# Mutating a minibinder against an ester cyclase

The target is an ester cyclase from Actinomycetes, possibly a single domain of the full protein.

Target sequence: MSSDLRRRLGTAWEAAWNRGDTDALDRLLAPGYTRHGRTEQTRDDLKAGIRACREGMPDLRTVIDDYVADGDRLAVRWHSSGTHTGFLLGTPATGRRLTVSGATFSRVEDGTIAEEWVTWDPRQMLHALGVIPLDSGFEHLGGKAVTA

The starting design is a 94-residue minibinder: RRLPLNTSYHRNRRFPDGTFIVIIAERDESGLNFELIELTGEPDEIIEQLIDYFFDGSGDPIEVRVDEDGDVVFSGPASEAAEEAAEEAAEELA

This is the structural model for those sequences.
């Protein structure tokens, strides 16, 4: 897996996530692309999700923190942050600073990404929105019974 | 405290009996409106229900408004904990 794919991934993520040019993903992701997270998403679903995130957080920045490749597999560790100044997650702007971190594992086929598995902790988002506290009661459950 | 137009304010409160209340207050052109989510159970069950609500739109919130006399009015049955939490939020934001 070449440094060319790493460069193309970085360029496409910057264009899509950080500037809103979601069509840049067409050169990175296969037409039959599938993304596995809380739900299953197509390439078009991912583009729509990015646009929705940027409507809620026009200053959204997604940063690649780490990158590992082996054969036809990639793993990217990342974080995203923005200010909740528009409608997002069913609620009007809260003005809160939202930060989440996660990892994306990818499978490459014929020079494009065919399939991805994304993981991040939705409790980070709920806490950032002021919906749950990170007090001792919730902290004690923070990795125990919740595996999603 | 006064919410700007097209913004929201989230508040949570846990009661000794394990009841957990989330209030989502927002201001629109009609005024100040509240949605109330009442949850019971262990903290992990409460978290999962909140994930379902905010990410999947799954849940049954109670609508709450403040009438002309300043009284809190619920769209349906409300527990004592829910009434307390809503009245506190209304006093803070009115």

The site on the target comprises a loop around T91 and P92, a helical stretch from P122 to L129, and a loop from G130 to P133 that leads toward F138, with R38 contributed by another loop. The binder meets it with its first two strands and its first helix. Every structure and outcome here comes from computation rather than measurement.

## The binder's helix and neighbouring strands

The first candidate carries I47E, in the binder's helix, where I47 rests against the target's R123 and F138. The prediction flags it as probably far looser than the starting design. The model cannot place it reliably on the target, so its new contacts are unknown. Glutamate could in principle pair with arginine, but losing a nonpolar contact and putting a charge beside F138 plausibly costs more.

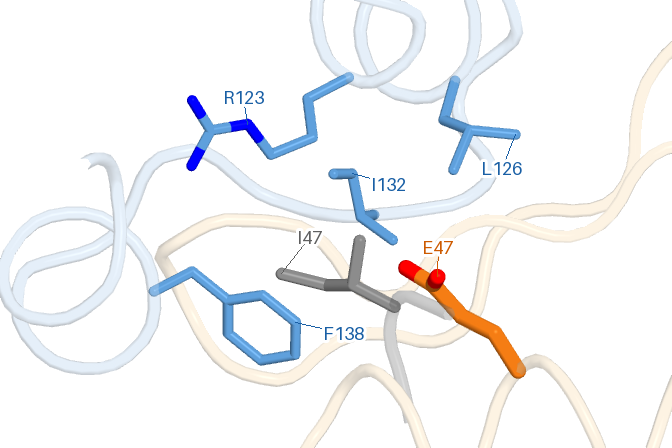
I47E overlaid on the earlier pose near target R123 and F138, with the old side chain gray, the new one orange and target residues blue. The close-ups each come from a single predicted structure, whose polar contacts are dashed; a bond that most other predictions lack is treated as absent in the text.

The next candidate combines N12F and L50S. On the binder's first strand, N12 hydrogen-bonds to the backbone of target G130, and both it and the helix residue L50 touch target V131. From what the model says, the pair likely diminishes binding greatly, and no dependable complex emerges. Phenylalanine cannot make that hydrogen bond and serine offers little nonpolar surface, so either could be responsible.

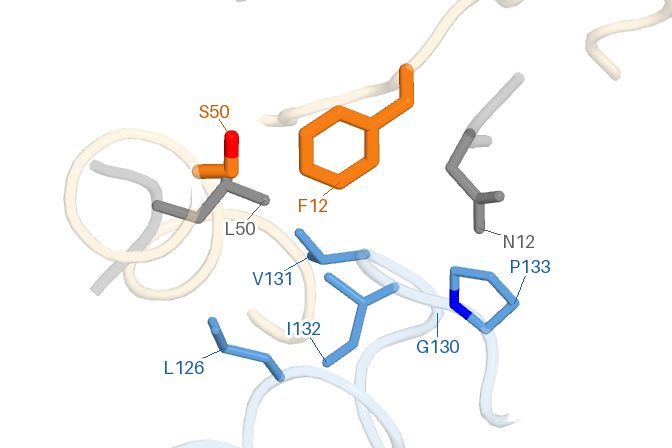
N12F and L50S overlaid on the earlier pose, beside target G130 and V131.

F20I and F54D replace two of the binder's aromatic rings. F20, on the second strand, lies against target I132, P133 and F138, while F54, on the helix, meets target T91, L126 and V131. For this variant, the predicted strength of binding shrinks sharply, and its position on the target is uncertain. Burying an aspartate among nonpolar groups is a likely penalty, though the smaller side chain at position 20 may also contribute.

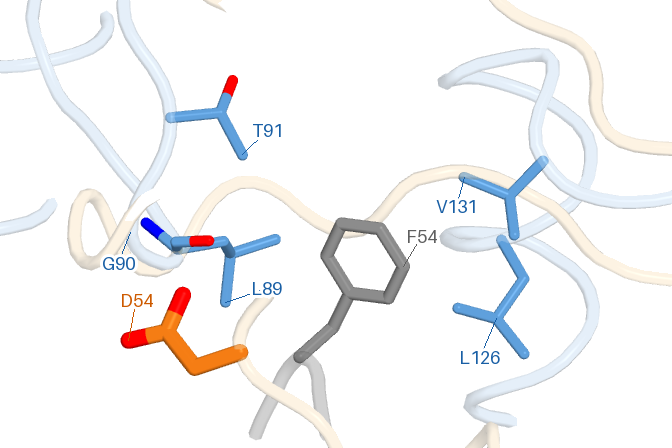
F54D superimposed on the earlier pose, among target T91, L126 and V131.

Another candidate pairs I47H with I51M, one helical turn apart. Binder I47 contacts target R123 and F138, and binder I51 contacts target R38 and P122. The computed consequence for complex formation is a large loss, with no trustworthy structure to inspect. A polar ring and a flexible methionine may fit less snugly than the branched isoleucines, but their effects cannot be separated.

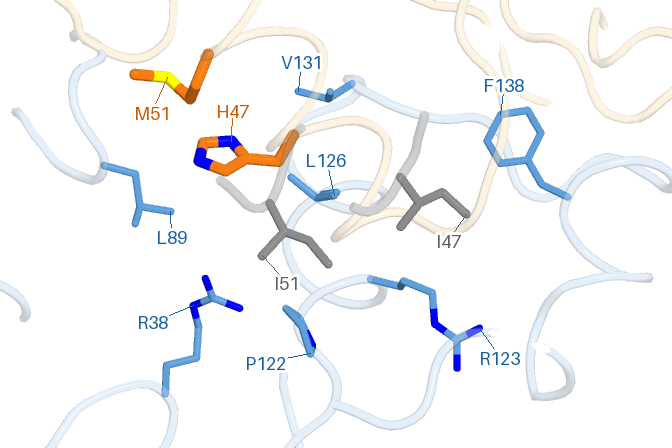
I47H and I51M overlaid on the earlier pose, near target R38, P122, R123 and F138.

P43R alters the start of the binder's helix, where proline sits against target F138 and L141. The variant shows greatly reduced binding in the prediction, and its contacts cannot be assigned. Proline is compact and often suits the first turn of a helix, so a long, charged arginine may disturb both the packing and the local backbone.

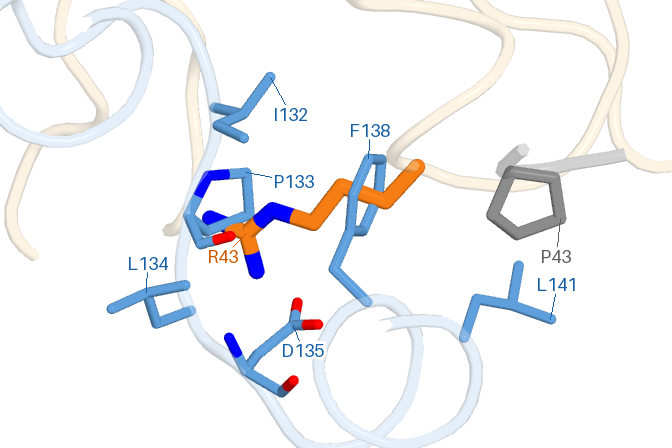
P43R superimposed on the earlier pose, next to target F138 and L141.

N12T comes together with E48W. Binder N12 bonds to the backbone of target G130 and touches V131, whereas the binder's helix residue E48 has no consistent contact with the target. By the model's estimate, this variant may well bind less tightly than the best design so far. Its placement is unresolved. Threonine may be too short to reproduce asparagine's hydrogen bond, although the bulky tryptophan could also matter.

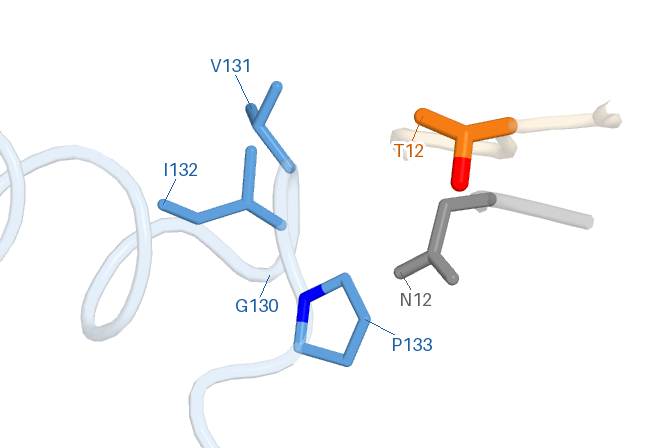
N12T beside target G130, V131, I132 and P133.

N12H changes the same partner of target G130, this time alongside F55R. On the binder's helix, F55 nestles among target R38, L89, W120, P122 and M125. The pair is flagged as probably much looser than the best design so far, and the model finds no convincing arrangement for it. Arginine would bring a positive charge into a largely nonpolar pocket beside target R38, and histidine might misalign the hydrogen bond. Neither is tested alone.

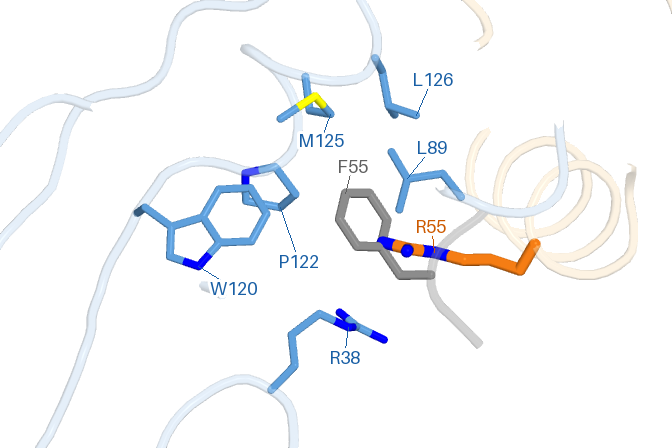
F55R overlaid on the earlier pose, among target R38, L89, W120, P122 and M125.

## Contacts around the target's P92 and P122

S8H sits on the binder's first strand. S8 touches target P92 and hydrogen-bonds to its backbone, while the serine's own backbone pairs with target A93. According to the model, the mutation likely weakens binding by a wide margin. No reliable new contacts are available, but a ring seems hard to accommodate where the two backbones approach so closely.

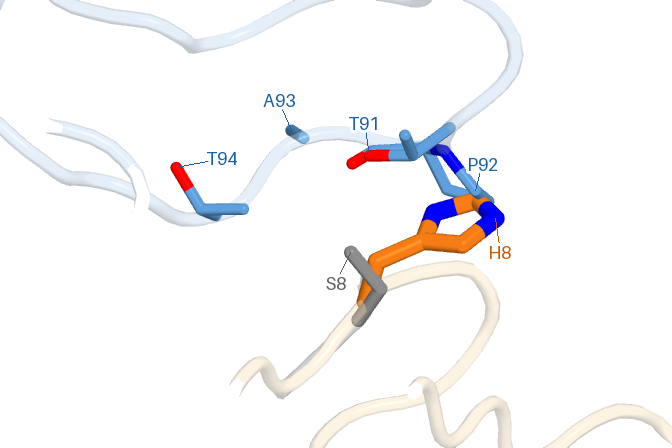
S8H superimposed on the earlier pose, against the target loop from T91 to T94.

I47V removes a single carbon from the binder side chain that meets target R123 and F138. The expected strength of binding falls steeply, and the complex is poorly defined. Since valine is still nonpolar and branched, its result, taken with that of glutamate, suggests that this position needs isoleucine's reach as well as its hydrophobicity.

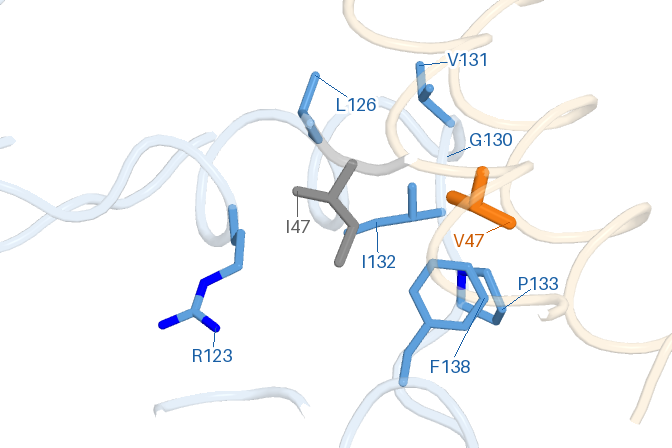
I47V overlaid on the earlier pose, near target R123, L126 and F138.

V22P and I51R arrive together. V22, on the binder's second strand, touches target V131, and binder I51 lies against target R38 and P122. The modelled effect is a major loss of binding, without a credible bound structure. Proline lacks the backbone NH used in strand pairing, and arginine could repel target R38, so the cause may lie in the fold, the interface or both.

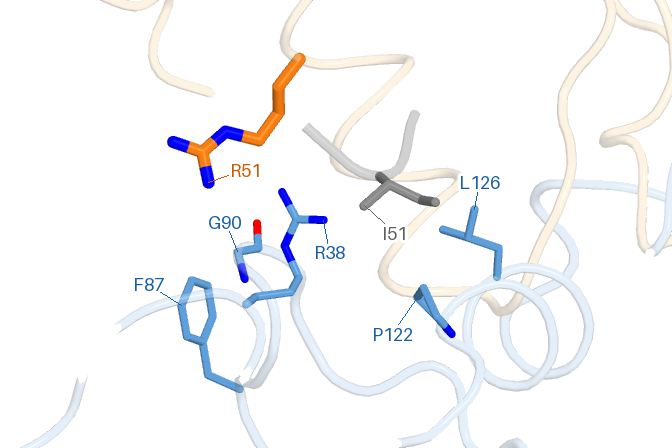
I51R superimposed on the earlier pose, beside target R38, P122 and L126.

## Along the binder's first strand

Still working from the starting design, the next candidate carries H10I and E42D. Binder H10 contacts target T91 and L129 and hydrogen-bonds to the L129 backbone. E42, in a binder loop, makes no lasting contact with the target. This variant shows improved predicted binding and becomes the best design so far, so both mutations carry forward.

Binder I10 touches target T91 and L129 as histidine does, adds T94, G130 and V131, and forms a backbone hydrogen bond to target R96. The bond to L129 disappears, as does a contact between binder R14 and target F138. Binder D42 still has no regular partner on the target. Better nonpolar packing at position 10 is the likeliest explanation, but no variant separates it from E42D.

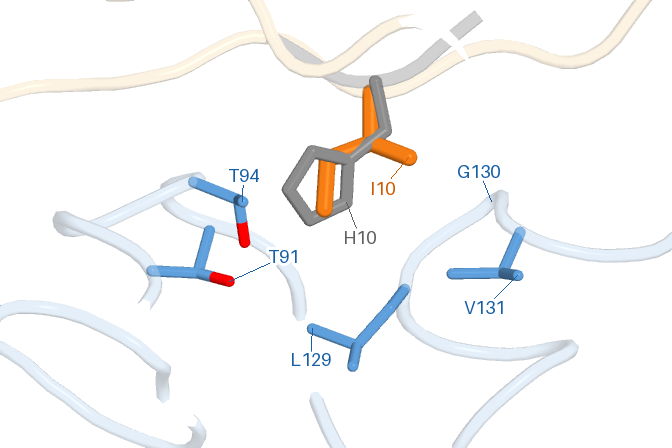
H10I among target T91, T94, L129, G130 and V131.

On this new background, S8A removes the hydroxyl from the serine that bonds to the backbone of target P92. Taken alone, the mutation is predicted to leave binding far weaker than in the best design so far, and the model settles on no clear pose. With both a larger and a smaller replacement faring badly, the position appears to need a small side chain that can also donate a hydrogen bond.

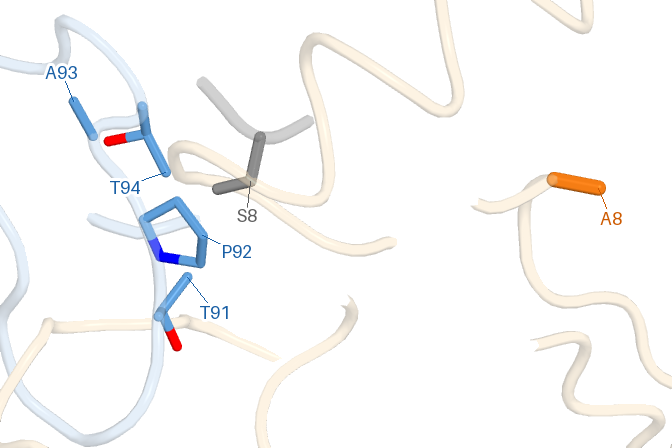
S8A overlaid on the earlier pose, next to target P92 and A93.

N12V puts a nonpolar side chain in place of the asparagine that bonds to target G130 and touches V131. The prediction marks it as probably far looser than the best design so far, with its contacts undetermined. Here position 12 changes by itself, which points to the amide's hydrogen bond as important. The paired mutations to phenylalanine, threonine and histidine are consistent with that reading.

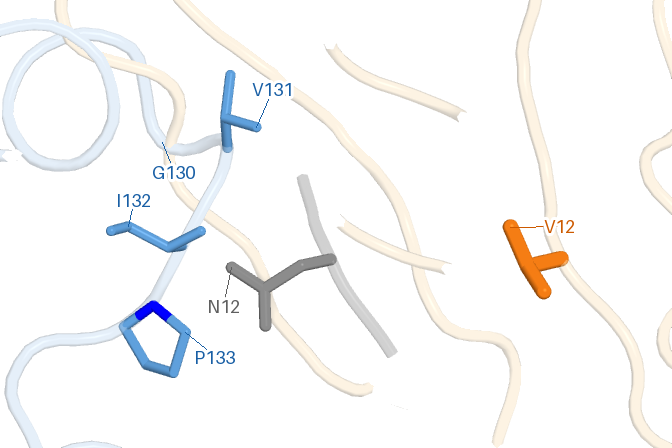
N12V superimposed on the earlier pose, beside target G130 and V131.

Y9E changes a first-strand tyrosine that has no persistent contact with the target. From what the model says, it likely enhances binding, and it is kept in the best design so far. Binder E9 makes no stable target contact either, and the backbone bond from binder I10 to target R96 is lost. The contacts do not explain the gain, though an indirect effect on the strand or on overall charge is possible.

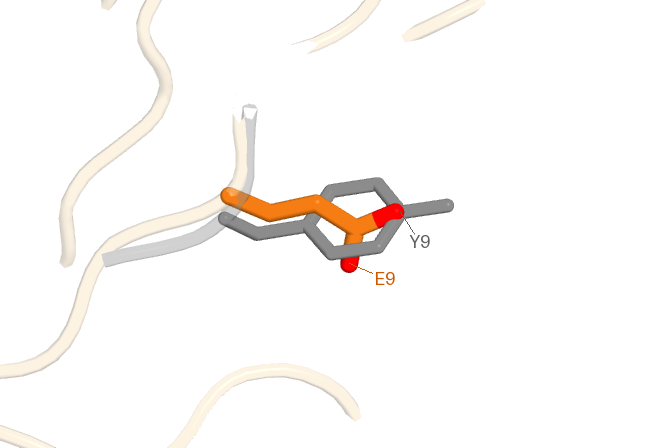
Y9E on the binder, with no target residue near enough to be drawn.

I10N is then combined with D56E. Binder I10 lies among target T91, T94, L129, G130 and V131, while D56, on the binder's helix, forms a salt bridge with target R38. The computed strength of binding drops heavily, leaving no dependable pose, and neither mutation is kept. Asparagine would put a polar amide in the patch that isoleucine covers. Glutamate preserves the charge at position 56, but its extra length could strain the salt bridge.

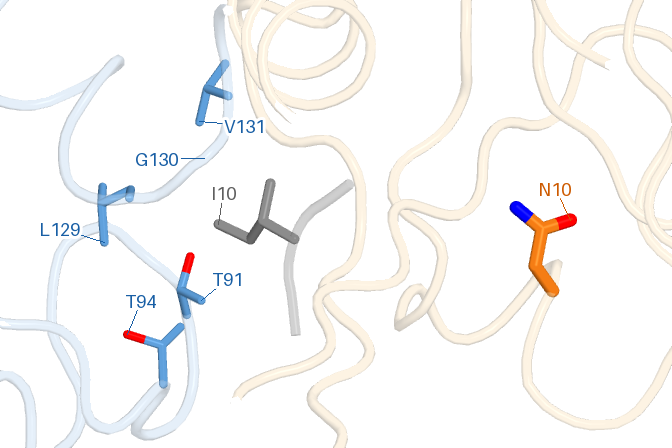
I10N overlaid on the earlier pose, among target T91, T94, L129 and V131.

## The interface as a whole

The best design overall carries Y9E, H10I and E42D, and is predicted to bind far better than the starting design, with a confidently modelled interface.

Its sequence: RRLPLNTSEIRNRRFPDGTFIVIIAERDESGLNFELIELTGDPDEIIEQLIDYFFDGSGDPIEVRVDEDGDVVFSGPASEAAEEAAEEAAEELA

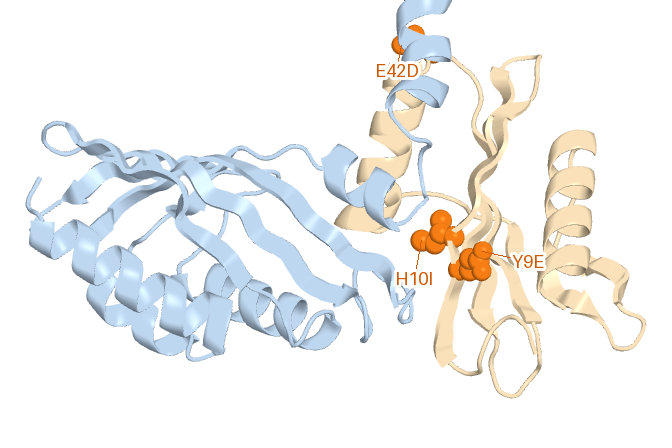
The final complex, with the target pale blue, the binder pale orange and the side chains changed by Y9E, H10I and E42D as orange spheres.

On the binder's first strand, the predictions favor a nonpolar side chain flanked by small hydrogen-bonding ones: isoleucine at 10, serine at 8 for the backbone of target P92, and asparagine at 12 for that of target G130. Further along, binder R14 bonds to the backbone of target G137. Glutamate is favored over tyrosine at 9 for reasons the contacts leave open, and the contribution of D42 is unknown.

Across the target's nonpolar surface, the predictions favor keeping closely fitted hydrophobic residues. Binder F20, P43, I46 and I47 surround target F138, binder V22, L50 and F54 cover target V131, and binder I51 and F55 meet target P122. Beside them, the binder's acidic D52 and D56 pair with target R38. Single mutations support proline at 43 and isoleucine at 47, while the case for the others rests on modelled contacts and, for most, paired mutations.

The predictions argue against charged or polar groups at these nonpolar contacts, against shortening I47, and against replacing the serine and asparagine that bond to the target's backbone.